# Mutations in a nanobody designed against a Lotus japonicus SKP1 component protein

The target was a SKP1 component POZ domain-containing protein from Lotus japonicus, possibly a single domain of it: MASPSLSKEMKAVEIFIDDDDKAFIIPLPEVSSQDLVKIIEYCKQRRTAANAKDFDAEFAKALNNKELLSLIAAANYLNMADLLDLLSQCIVDRV

The starting binder was a nanobody (VHH) of 118 residues: QVQLVESGGGLVRPGGSLRLSCAASGSIVDFVIMGWYRQAPGKQRELVARIVGENHTKYADSVKGRFTISRDNAKNAVYLQMNSLKPEDTAVYYCNAIASDTSGDQYWGQGTQVTVSS

The site lay on helices in the target's C-terminal portion, roughly from Asn65 to Val95, where hydrophobic and polar side chains are interspersed. Numbering runs sequentially along each chain and follows no antibody scheme. Every structure and outcome here is a model's prediction, and none was measured in a laboratory.

The starting nanobody used all three of its binding loops. Ile33 in CDR1 rested against target Ser88. In CDR2, Arg50 also met Ser88 and hydrogen-bonded to target Gln89, while Val52 and His56 lay against target Leu84. In CDR3, Ile98 met target Val92, Thr102 met target Lys66, and Gln106 touched target Val95 and hydrogen-bonded to the backbone of Val92. Each variant was made from, and compared with, the current lead, which at first was this design.

Variant 1. Ile33Tyr in CDR1, together with Lys58Asp in CDR2, ranked far worse. Ile33 had rested on target Ser88 and Lys58 had grazed target Asp85, but the mutant could not be placed on the target with confidence. Tyrosine may have been too bulky, or the new aspartate may have been repelled by Asp85. The pair could not separate these possibilities, and it was dropped.

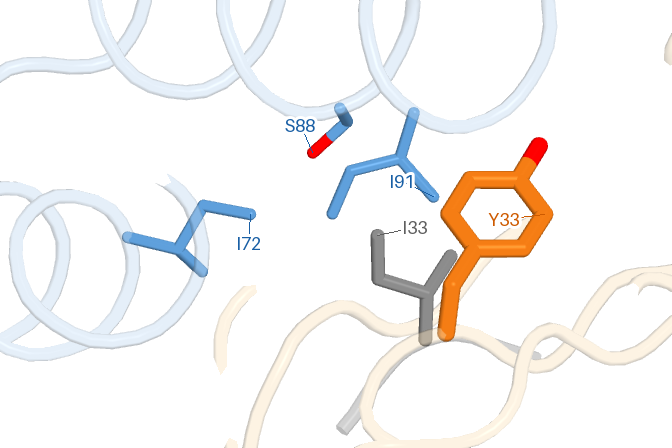
Ile33Tyr is shown near target Ile72, Ser88 and Ile91, with the old side chain in gray, the new one in orange and the target's residues in blue. Here and below, any dashes link polar atoms that lie close in one sampled model; a bond that most other predictions lack is treated as absent in the text.

Variant 2. With Ile33Pro alone, predicted binding was reduced. The contact with target Ser88 again gave way to an uncertain binding pose. Proline has less reach than isoleucine, restricts the backbone and lacks an amide hydrogen, so it may have disturbed either the packing or the shape of CDR1. Ile33 stayed.

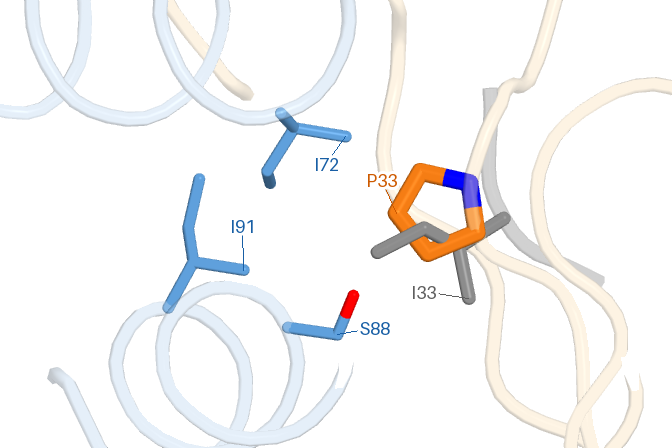
Ile33Pro is shown with target Ile72, Ser88 and Ile91.

Variant 3. Asn55Thr in CDR2 left the ranking about the same. Neither side chain held a consistent contact with the target, which probably explains the indifference. The contact between binder Gln106 and target Val95 disappeared at no evident cost. The starting design remained the current lead.

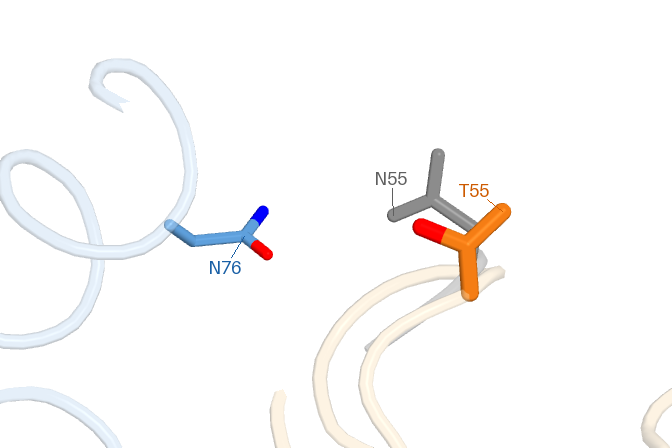
Asn55Thr is shown beside target Asn76.

Variant 4. Gly53Leu in CDR2 and Thr102Glu in CDR3 together ranked far better. Glycine had only brushed target Asn76, whereas leucine supplied a side chain to lie against it. Glu102 kept the threonine's contact with target Lys66 and added a salt bridge to its positive charge. Elsewhere, binder Ile33 reached target Val92, binder Ile98 reached target Ile91, and binder Ser103 made a backbone hydrogen bond to target Asn65. The contacts of binder Arg50 with Ser88 and binder Gln106 with Val95 were lost. Both added packing and charge pairing could have helped, but neither mutation was tested alone. This variant became the current lead.

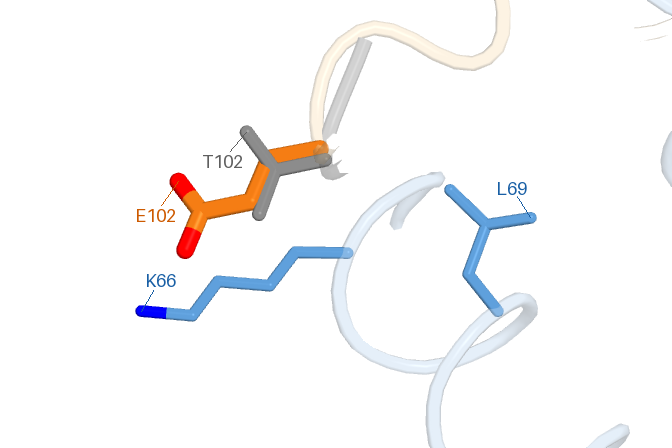
Thr102Glu is shown with target Lys66 and Leu69.

Variant 5. The predicted effect of Val32Ile in CDR1 with Ala99His in CDR3 was negative. Ile32 kept the valine's contact with target Leu69 and extended to target Ile72, while His99, like the alanine, only skimmed Leu69. Binder Ile33, however, lost target Val92. The larger side chains may have shifted the loops, although the contacts did not clearly explain the decline or assign it to either mutation. Neither was kept.

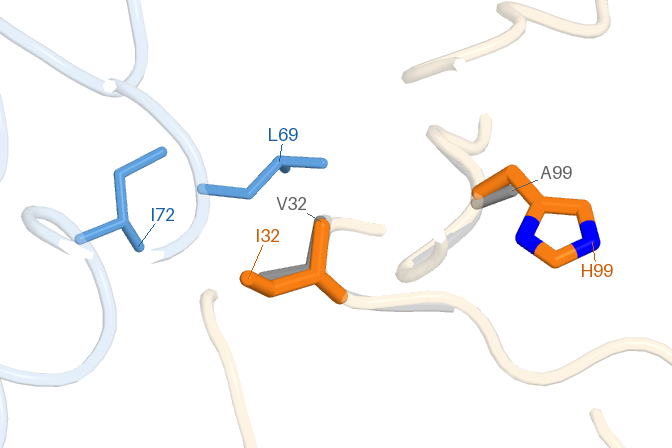
Val32Ile and Ala99His are shown with target Leu69 and Ile72.

Variant 6. Gly104Leu in CDR3 improved predicted binding. Glycine had made only glancing contact with target Asn65, Leu69 and Ile91. Leucine settled against all of them and reached target Val95 as well, apparently covering a largely hydrophobic patch that had been left open. Binder Val32 gained target Ile72, binder Ile33 traded target Val92 for Ile91, and binder Arg50 picked up Val92. The Glu102 salt bridge and the Ser103 hydrogen bond both disappeared, which suggests that the new packing outweighed them. Leu104 was carried forward into the current lead.

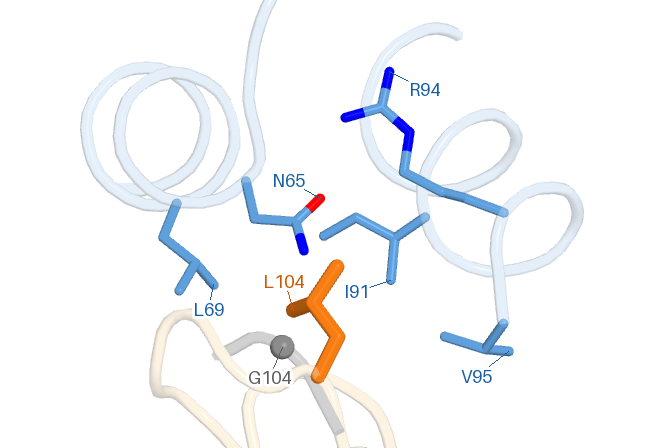
Gly104Leu is shown among target Asn65, Leu69, Ile91, Arg94 and Val95.

Variant 7. Ala99Ser in CDR3 left predicted binding essentially unchanged. Neither residue engaged the target consistently, so the added hydroxyl seemingly had no partner there. Alanine was retained.

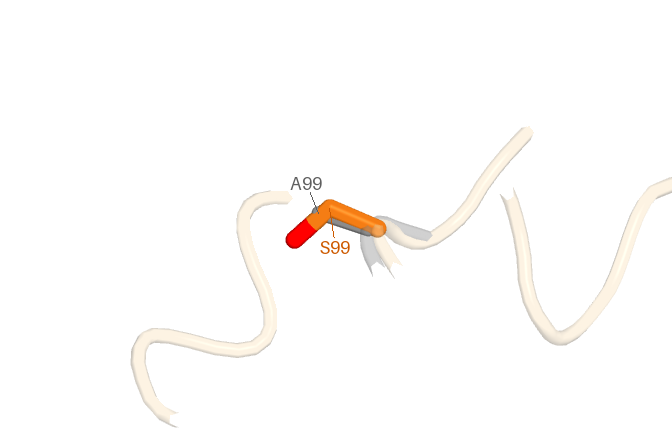
Ala99Ser is shown with no target residue close enough to be drawn.

Variant 8. Leu104Ser in CDR3 ranked worse. Serine still met target Ile91 but gave up Asn65, Leu69 and Val95. The contacts that binder Val32, Ile33 and Arg50 had gained alongside the leucine vanished too. Since both glycine and serine fell short here, a sizeable hydrophobic side chain probably filled the patch and helped seat the other loops. The current lead kept Leu104.

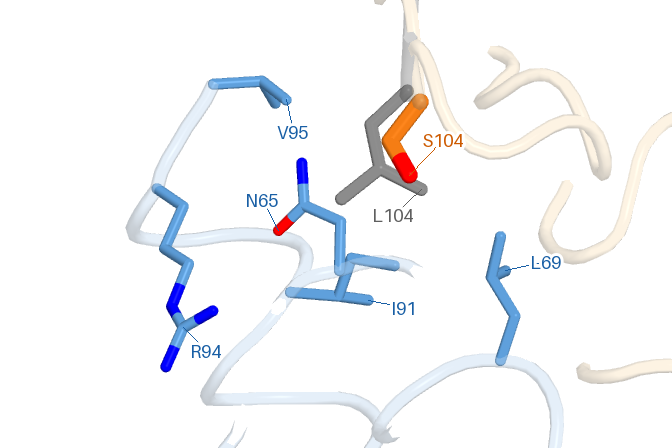
Leu104Ser is shown among target Asn65, Leu69, Ile91, Arg94 and Val95.

Variant 9. For Ile28Asp in CDR1, the predicted effect was neutral. Replacing a hydrophobic side chain with a charged one is a large chemical change, but neither had a lasting contact with the target. The mutation was not adopted.

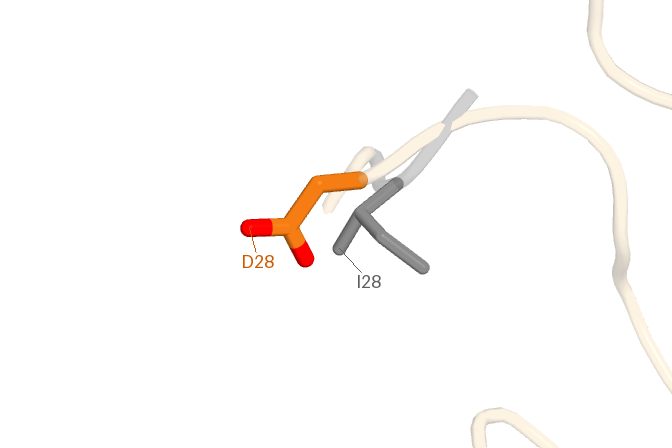
Ile28Asp is shown, with no target residue near enough to appear.

Variant 10. Combining Lys58Asn in CDR2 with Ala99Ser in CDR3 gave about the same ranking. Lys58 had lightly touched target Gln89, whereas Asn58 hydrogen-bonded to target Asp85, a suitable acceptor for its amide. Position 99 stayed out of the interface. Binder Arg50 lost target Val92 and binder Leu104 lost target Val95, perhaps offsetting the new bond. The current lead stood.

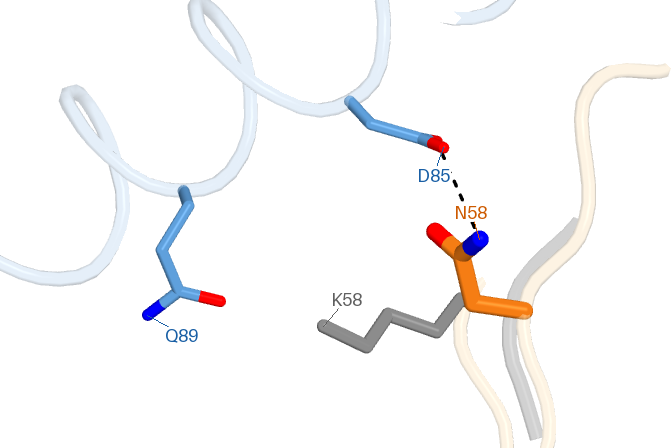
Lys58Asn is shown with target Asp85 and Gln89.

Variant 11. Predicted binding held level with Leu53Ile in CDR2. Isoleucine lay against target Asn76 as leucine had, suggesting that an aliphatic side chain of this size served with either branching pattern. Leucine stayed in place.

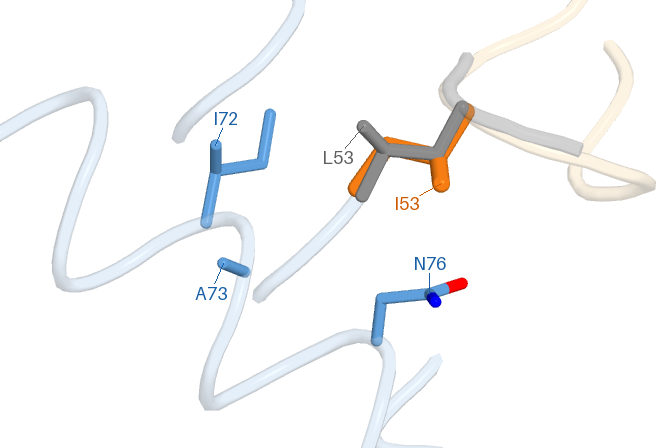
Leu53Ile is shown with target Ile72, Ala73 and Asn76.

Variant 12. Asn55Tyr in CDR2 ranked neither better nor worse. The asparagine had grazed target Asn76, and the much larger tyrosine found no regular partner. Binder Leu104 slipped off target Val95 without a clear penalty. As with threonine earlier, position 55 seemed to contribute little, and the mutation was set aside.

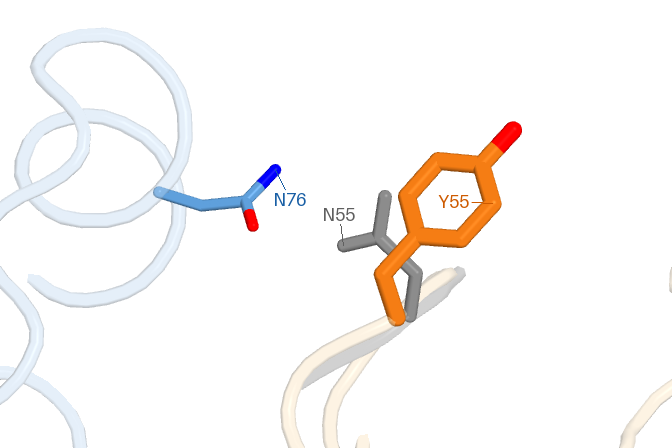
Asn55Tyr is shown beside target Asn76.

Variant 13. Ser100Asn in CDR3 had no appreciable predicted effect. Both small polar residues only brushed target Leu69, whose side chain offers nothing to hydrogen-bond with. The current lead was unchanged.

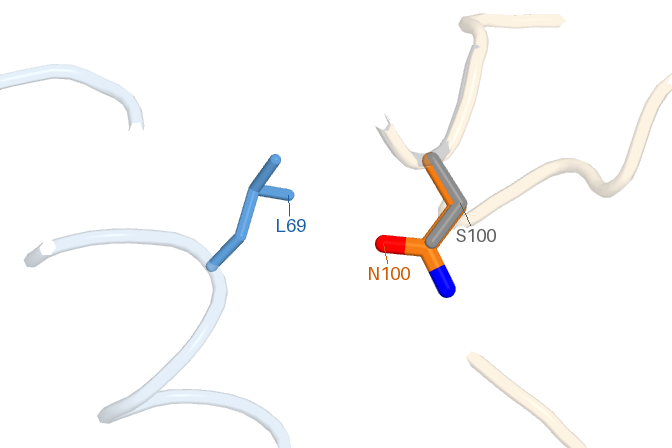
Ser100Asn is shown beside target Leu69.

Variant 14. Ile33His in CDR1 with Ile98Phe in CDR3 had a strongly negative predicted effect. His33 kept target Ser88 and Ile91 and added Val92, while Phe98 met target Ile91, Val92 and Val95 just as isoleucine had. The losses lay around them: binder Val32 left target Ile72, binder Leu104 left Val95, and binder Arg50 moved from Val92 to Ser88. The rings may have crowded the centre of the interface, or the polar histidine may have suited its hydrophobic neighbours poorly. Touching the same residues evidently did not guarantee the same fit. Neither mutation could be singled out, and both were discarded.

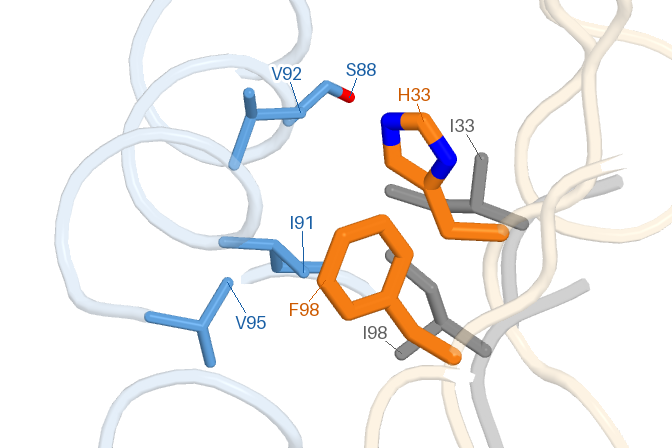
Ile98Phe and Ile33His are shown with target Ser88, Ile91, Val92 and Val95.

Variant 15. Asn55Ser and Lys58Asn, both in CDR2, left predicted binding much as it was. Ser55 gave up the faint contact with target Asn76, and Asn58 exchanged a light touch on target Gln89 for the hydrogen bond to Asp85. Binder Arg50 and Leu104 again lost target Val92 and Val95, respectively. The pair was not carried forward.

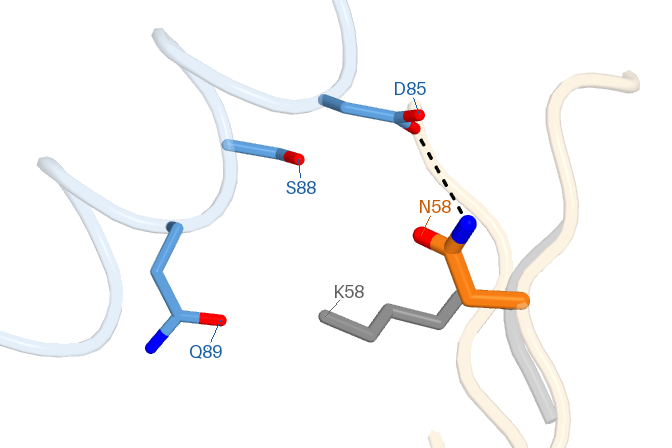
Lys58Asn is shown with target Asp85, Ser88 and Gln89.

Variant 16. Ile28Asp in CDR1 paired with Lys58Asn in CDR2 ranked level with the current lead. Position 28 remained clear of the target, and Asn58 once more bonded to target Asp85 while binder Arg50 and Leu104 lost the same valine contacts. This trade recurred with every partner mutation, so it probably came from Asn58. The current lead was retained.

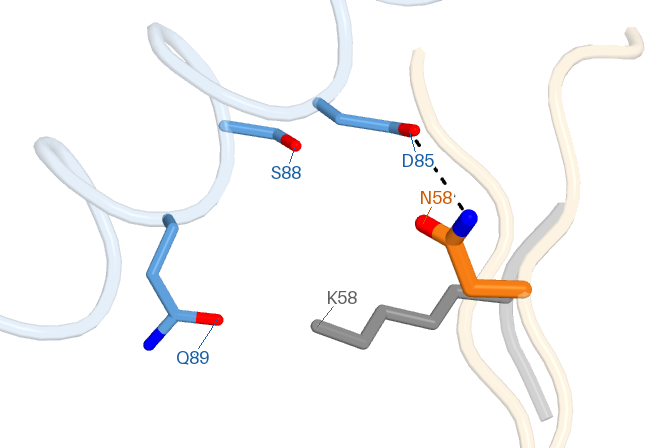
Lys58Asn is shown near target Asp85, Ser88 and Gln89.

The best design overall was variant 6, which carried Gly53Leu, Thr102Glu and Gly104Leu. It ranked far better than the start and had a confidently predicted interface.

Its sequence was: QVQLVESGGGLVRPGGSLRLSCAASGSIVDFVIMGWYRQAPGKQRELVARIVLENHTKYADSVKGRFTISRDNAKNAVYLQMNSLKPEDTAVYYCNAIASDESLDQYWGQGTQVTVSS

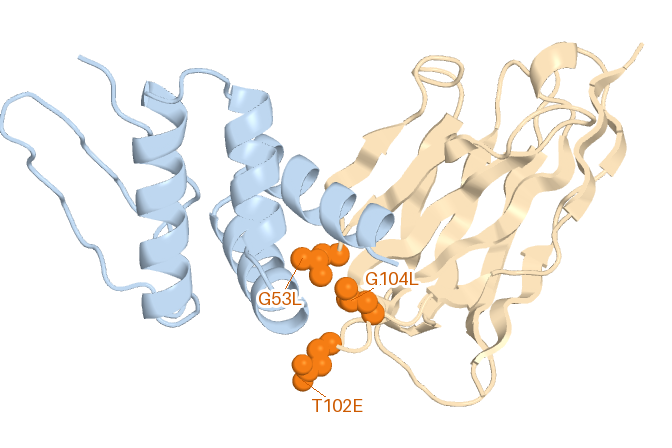
The whole final complex is shown with the target in pale blue, the binder in pale orange and the side chains that differ from the start as orange spheres.

For this target, the predictions favor aliphatic side chains over the hydrophobic surface formed by its Leu69, Ile72, Ile91, Val92 and Val95. Binder Val32, Ile33, Val52, Ile98 and Leu104 covered that surface. The clearest evidence was at position 104, where leucine outranked both glycine and serine.

Around this core, the predictions favor leucine or isoleucine at binder position 53, against target Asn76, and glutamate at 102, beside target Lys66. The benefit of these two positions was seen only jointly, and the final Glu102 made a backbone hydrogen bond to target Asn65 without keeping its salt bridge. Binder Arg50, Glu54 and His56 hydrogen-bonded to target Gln89, Asn76 and Asp85, respectively, and His56 also lay against target Ala81 and Leu84, though none of these binder residues was varied.

The predictions argue against proline at binder position 33 and against shrinking Leu104. More tentatively, because the mutations came in pairs, they disfavor aromatic rings at 33 or 98, aspartate at 58, and enlarging 32 and 99 together. Little is expected from the substitutions tried at 28, 55 and 100, from serine at 99, or from asparagine at 58, whose new hydrogen bond came with lost packing elsewhere.